# Nanobody substitutions against a Pseudomonas DUF4354 protein

The target is a DUF4354 domain-containing protein from Pseudomonas.

Target sequence: MNFSSIIASITLSCITFTAHAKSLDHVIVVSTQKSAGTMSVGEKSAYTQSFEISLGNLKGRELDLAGYCLKAYGAEGKEYKLNTVDEVLTVGKLKVGAPVQGMAVFSSVDPGVHKPLMIKLSGVCK

Starting nanobody (both chains numbered sequentially): EVQLVESGGGLVQTGGSLRLSCTASGSISSFLLIGWYRQVPGTQYELVAGIFAGIVIVYEDSVKGRFTISRDNAKNTLYLQMNSLKPEDTGMYYCAGARPGETDPSWGQGTQVTVSS

Backbone model:
């Protein structure tokens, strides 16, 4: 029953945010802290932290990972930079009951990158 | 390659309890995700309860507080204790799991749970 075309047109931009958020309610991200390090960029130094990332789709339709990206956050919403990420976490279908696991490396001048408050999958990449 | 065999389903009255068992032919601790799924006719499979990444336990909202997932690694067995059962819990319950790198889960054949009013 698709008589709600008026509602769909009214909430088009809201549906895209809401649909992304709702479709991610059934996707779980688990991270395990692995190696810490440092890197130099010109005259500056940054901390690096690798994580083993597991992604699981708990119900519903499979998720196309190519539309999403991992993000890590610290205090006050500070976002840490994603340096590298295994391909298994970035492409392909995340099927219900068939999780994927790979490595991701984040960096920041802020040592909070070693213990982020949150690592999540986001549909807003850039 | 890992086989999963469910048991413990049956007919119970509203408010009753059942304990489901899922025995694996291999190490149950090697699964990245293992859990119980149910299918209501005409719908997709939904995770009822699962153990993810060895330590994270997840429950579907409608069963929180009533169902408890557990495992016995020595017996390669996953359990679902189902208390305070309701008619809407009626369905075929499947054990399913996947190891890292597996593109599809291994599914059991299912065990029927029927809750009468």
């Amino acid at each position: 029953m698709n008589f709600s075309s008026i509602i769909a047109s009214i909430t088009l931009s809201c549906i895209t945010f809401t649909a992304h958020a709702k479709s991610l309610d059934h996707v779980i991200v688990v991270s395990t802290q692995k190696s810490a390090g440092t890197m130099s960029v010109g005259e500056k130094s940054a901390y690096t932290q690798s994580f083993e990332i597991s992604l699981g789709n708990l119900k519903g339709r499979e998720l196309d990972l190519a539309g999403y990206c991992l993000k890590a956050y610290g205090a006050e919403g500070k976002e840490y930079k994603l340096n590298t990420v295994d391909e298994v976490l970035t492409v392909g279908k995340l099927k219900v009951g068939a999780p994927v696991q790979g490595m991701a490396v984040f960096s920041s001048v802020d040592p909070g990158v070693h213990k982020p408050l949150m690592i999540k999958l986001s549909g807003v990449c850039k | 390659e890992v086989q999963l065999v469910e048991s413990g389903g049956g007919l119970v009255q509203t408010g009753g309890s059942l304990r489901l068992s899922c025995t694996a032919s291999g190490s149950i601790s090697s699964f990245l995700l293992i859990g119980w799924y149910r299918q209501v006719p005409g719908t997709q499979y939904e995770l009822v309860a699962g153990i993810f990444a060895g330590i994270v336990i997840v429950y579907e909202d409608s069963v929180k507080g009533r169902f408890t997932i557990s495992r016995d690694n020595a017996k390669n067995t996953l359990y679902l204790q189902m208390n305070s059962l309701k008619p809407e819990d009626t369905g075929m319950y499947y054990c399913a799991g996947a190891r890292p790198g597996e593109t599809d889960p291994s599914w059991g054949q299912g065990t029927q749970v029927t809750v009468s009013s």

Every structure and outcome here is a computed prediction, and none comes from a binding experiment.

## Step 1

What does A53→V in the binder's CDR2 do?

Prediction: It is computed to be favorable and is kept. Both side chains rest against target V30, a strand residue, and the larger valine probably covers it better. Binder Y37 also gains contact with target G97.

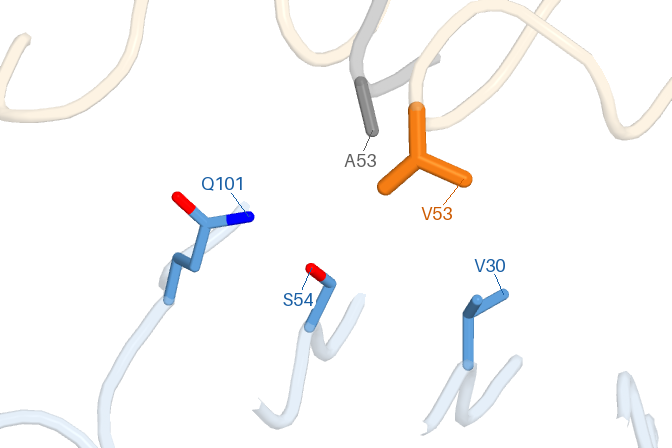
A53→V beside target V30, S54 and Q101, with the old side chain gray, the new one orange and target residues blue. Only one of the repeated predictions is pictured each time, with dashes for its possible hydrogen bonds; some don't hold up in repeat predictions, and the text doesn't count them.

## Step 2

How do L32→I in CDR1 and I55→L in CDR2 fare together?

Prediction: The pair is unfavorable in the computation and is dropped. Residue 32 still meets target P99 and Q101, and residue 55 has no consistent contact either way. Elsewhere, binder A98 gains target P99, but L33 loses target G97, F52 loses target L55, and D104 loses its salt bridge to target K95. Neither substitution can be blamed alone.

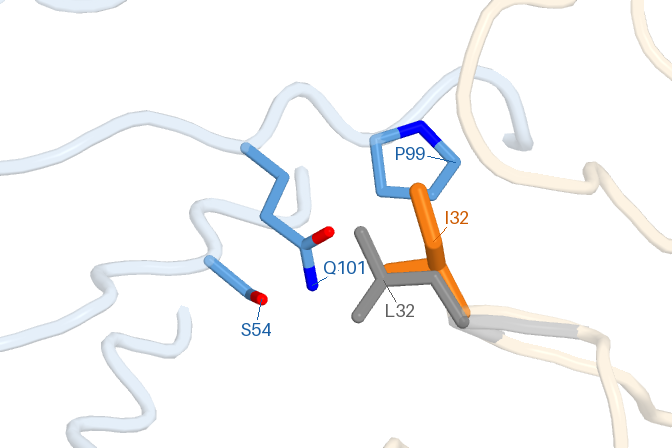
L32→I near target S54, P99 and Q101, with the old binder overlaid on the new pose.

## Step 3

What follows from T103→E in CDR3?

Prediction: The computed effect is neutral, so T103 stays. Threonine only grazes target K95 and A98, whereas glutamate forms a salt bridge with K95. That lysine already pairs with binder D104, so another acidic partner may add little.

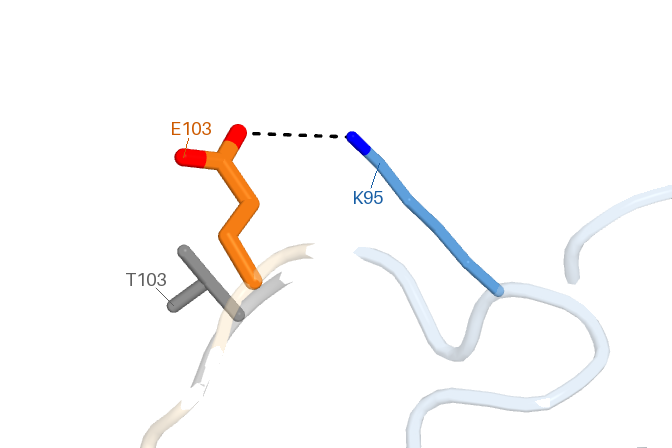
T103→E beside target K95.

## Step 4

How does the design respond to P100→K in CDR3?

Prediction: This substitution is computed to be favorable and joins A53→V in the best design so far. Proline and lysine both merely brush target Q101, so the contacts do not explain the gain.

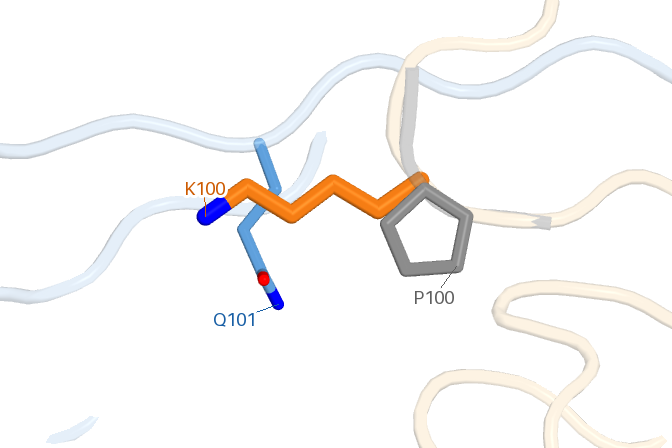
P100→K near target Q101, with the old binder overlaid on the new pose.

## Step 5

What is the effect of E102→L in CDR3?

Prediction: It is computed to be strongly unfavorable, and E102 remains. Glutamate lightly touches target A98 and P99, while leucine makes no lasting contact. Binder A98 gains target P99, but the D104 bridge to target K95 disappears, as does the contact of P105 with target A98. An acidic residue here may help position the loop.

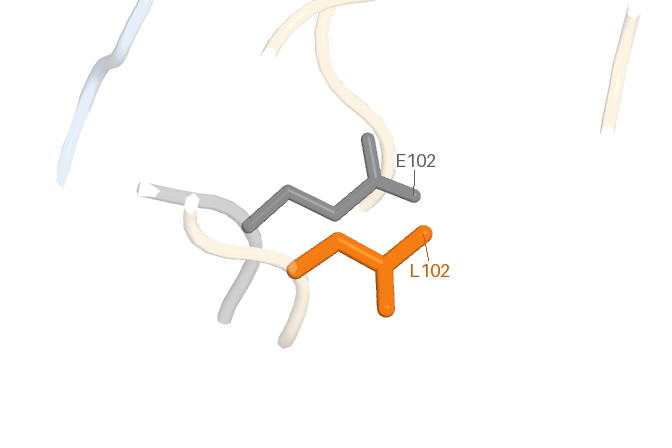
E102→L, with no target residue close enough to be drawn.

## Step 6

What happens with L32→P in CDR1?

Prediction: The computed result is highly unfavorable, so leucine stays. Proline retains the contacts with target P99 and Q101, and binder Y45 even gains a backbone hydrogen bond to target G60. These contacts do not account for the decline, though proline's constrained backbone may distort CDR1.

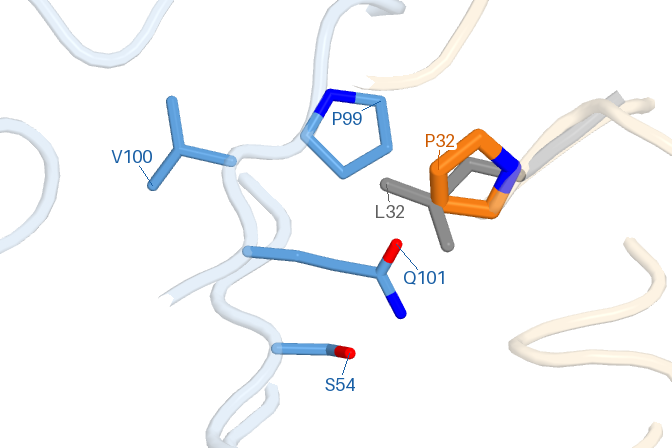
L32→P near target S54, P99, V100 and Q101.

## Step 7

How does F52→N in CDR2 turn out?

Prediction: It is computed to be severely unfavorable and is discarded. Phenylalanine spans target I28, V30, S54, L55 and G56 on the strands, plus P99 in a loop. With asparagine, the binder cannot be placed reliably. A small polar side chain probably cannot cover this largely hydrophobic patch.

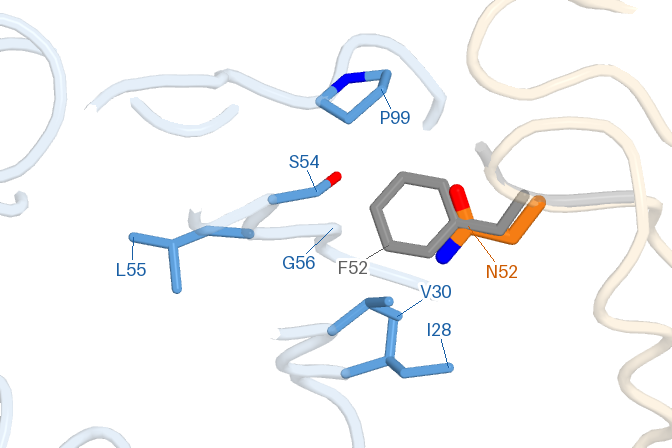
F52→N with target I28, V30, S54, L55, G56 and P99.

## Step 8

What does K100→H do in CDR3?

Prediction: The change is computed to be unfavorable, and lysine is retained. Histidine lies against target Q101, which lysine only skims, so closer contact here does not necessarily make a better design.

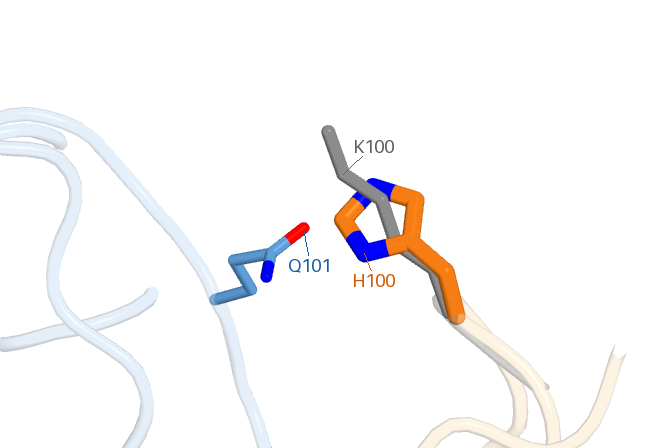
K100→H beside target Q101.

## Step 9

How does F52→L in CDR2 compare with the best design so far?

Prediction: Leucine is computed to be unfavorable, so F52 stays. It keeps target V30 and P99 but gives up I28, S54, L55 and G56, and binder V53 loses target V30. Its penalty is milder than asparagine's, suggesting that hydrophobicity helps but the ring's breadth matters too.

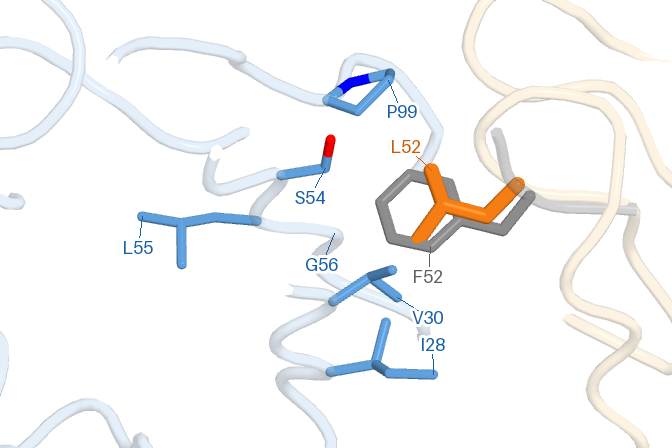
F52→L with target I28, V30, S54, L55, G56 and P99.

## Step 10

What comes of P105→L in CDR3?

Prediction: A strongly unfavorable effect is computed, and proline remains. It sits against target G97 and A98, whereas leucine reaches only G97. The compact ring may both fit this target loop and steady the neighboring binder residue D104.

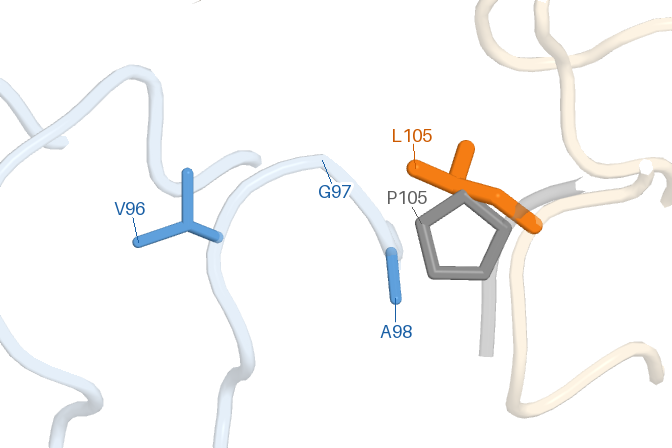
P105→L near target V96, G97 and A98.

## Step 11

How does K100→Y in CDR3 fare?

Prediction: Tyrosine is computed to be very unfavorable and is not adopted. Like histidine, it turns a glancing contact with target Q101 into a fuller one. Lysine outperforms all the ring-containing residues tried here, perhaps through flexibility or charge, but the contacts do not settle why.

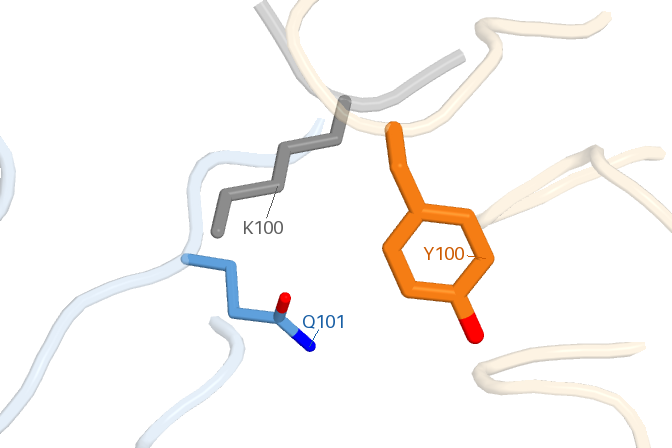
K100→Y beside target Q101.

## Step 12

What is the joint effect of V58→I in CDR2 and E102→D in CDR3?

Prediction: Together they are computed to be favorable, and both enter the best design so far. Valine only grazes target I28 and L58, while the longer isoleucine settles against both. Aspartate preserves the negative charge and still brushes target A98, though no longer P99. Better hydrophobic packing is a plausible cause, but neither substitution is tested alone.

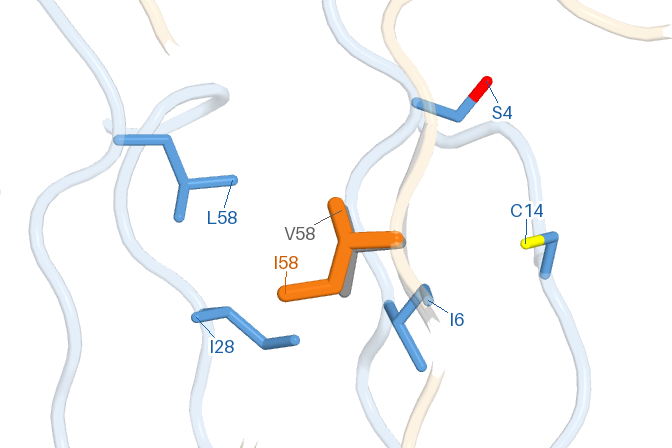
V58→I near target I28 and L58, with the old binder overlaid on the new pose.

## Step 13

What happens with A98→W in the binder's CDR3?

Prediction: It is computed to be strongly unfavorable and is left out. Alanine contacts target A98; tryptophan extends to G97 and P99 as well, and the binder shifts. Binder V56 gains target I28, and D61 forms a salt bridge with target K59. However, framework residues Y37, Q44 and E46 lose target V96, G60 and K59, respectively. The bulky ring probably forces this rearrangement.

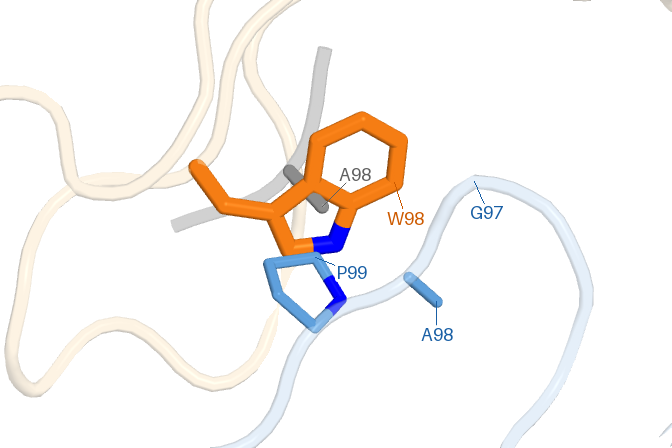
Binder A98→W beside target G97, A98 and P99.

## Step 14

What does L33→D in CDR1 do?

Prediction: The computed outcome is sharply unfavorable, so L33 stays. Leucine lies against target G97 and P99. Aspartate leaves G97, contacts P99 and Q101, and hydrogen-bonds to S54 and Q101. The pose moves: binder V53 gains target T32 and S54, and binder A98 makes a backbone hydrogen bond to Q101. Meanwhile, L32 loses target P99, and F52 loses target S54 and L55. The new bonds apparently cannot offset disturbed packing and a charge beside a nonpolar surface.

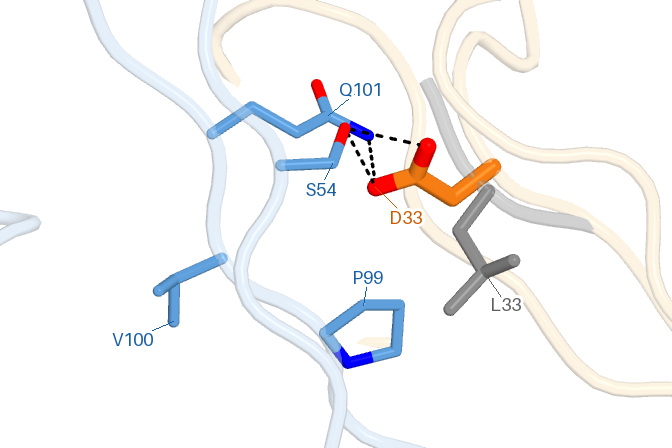
L33→D near target S54, P99, V100 and Q101, with the old binder overlaid on the new pose.

## Step 15

How does the design respond to A98→G in CDR3?

Prediction: The substitution is computed to be neutral, and alanine is kept. Glycine gives up the contact with target A98 and only skims G97 and P99. Given the tryptophan result, staying small seems more important than the methyl group's contact.

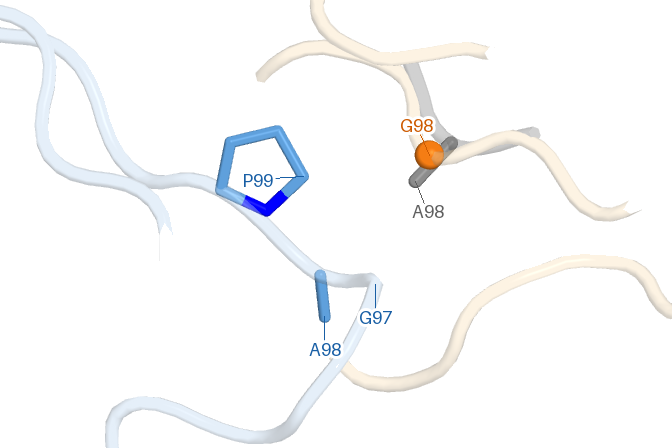
Binder A98→G beside target G97, A98 and P99.

## Step 16

How do L32→I and L33→E in CDR1 fare together?

Prediction: The combination is computed to be highly unfavorable and is dropped. Residue 32 keeps target P99 and Q101, while residue 33 keeps P99 but loses G97. This echoes the poor result with aspartate at 33, but L32→I also appears in step 2's unfavorable pair, so either could contribute.

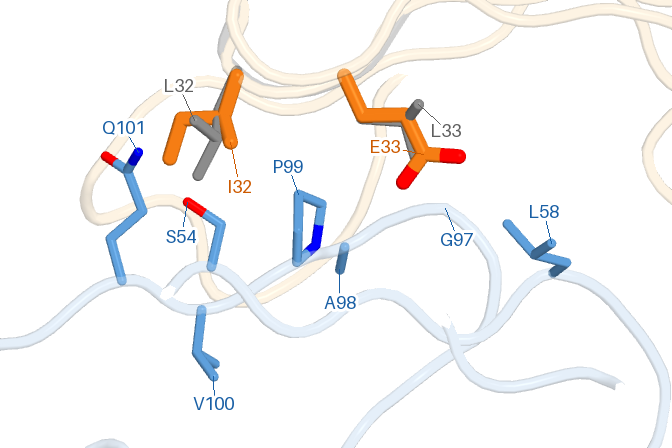
L32→I and L33→E near target G97, P99 and Q101.

## Step 17

What follows from Y59→K in CDR2 together with A98→S in CDR3?

Prediction: The pair is strongly unfavorable by computation, and neither is kept. Residue 59 has no stable target contact before or after. Serine trades alanine's firmer contact with target A98 for light touches on G97, A98 and P99, and binder Y37 loses target V96. The cost could stem from serine's polarity, from losing tyrosine's support within the nanobody, or from both.

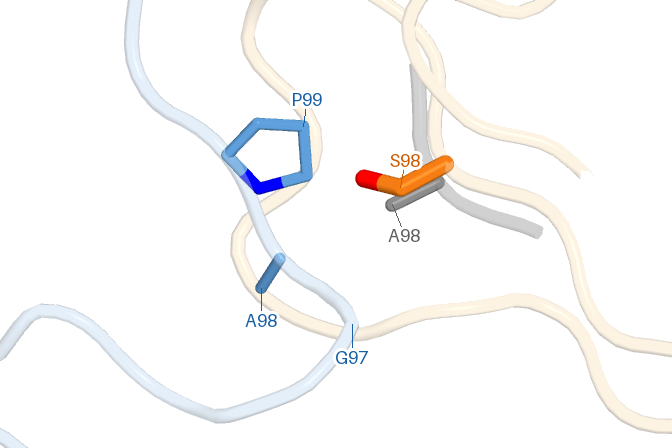
Binder A98→S beside target G97, A98 and P99.

## What this target wants from a binder

The best design overall comes from step 12 and carries A53→V, V58→I, P100→K and E102→D. It is computed to be far more favorable than the start, with a confidently predicted interface.

Final sequence: EVQLVESGGGLVQTGGSLRLSCTASGSISSFLLIGWYRQVPGTQYELVAGIFVGIVIIYEDSVKGRFTISRDNAKNTLYLQMNSLKPEDTGMYYCAGARKGDTDPSWGQGTQVTVSS

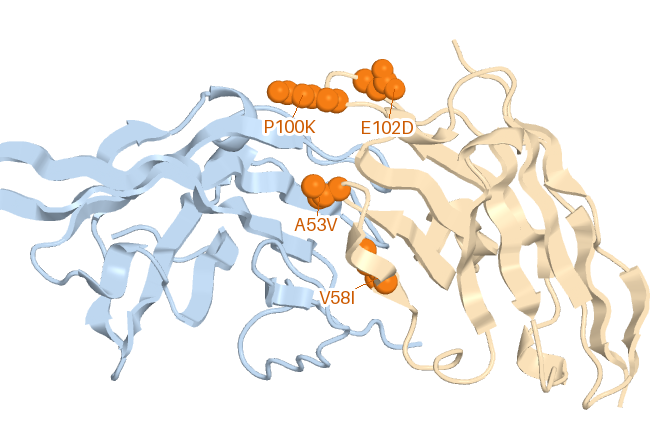
The final complex, with the target pale blue, the binder pale orange and side chains that differ from the start as orange spheres.

The predictions favor a hydrophobic CDR2 face. Binder F52 spreads its aromatic ring across the target's strands and P99, V53 and V56 cover target V30, and I58 meets target I28 and L58. In CDR1, they favor keeping L32 and L33 around target P99.

In CDR3, they favor alanine or glycine at 98, lysine at 100, an acidic residue at 102 and proline at 105, with D104 paired to target K95. The framework also contributes, although it is never varied: Y37, Q44 and E46 touch target V96, G60 and K59, and L47 forms a backbone hydrogen bond with target L58.

The predictions argue against smaller or polar residues at binder position 52, proline at 32, acids at 33, bulk at 98, aromatic rings at 100 and leucine at 102 or 105. Added contacts alone are a poor guide, especially when they displace existing packing.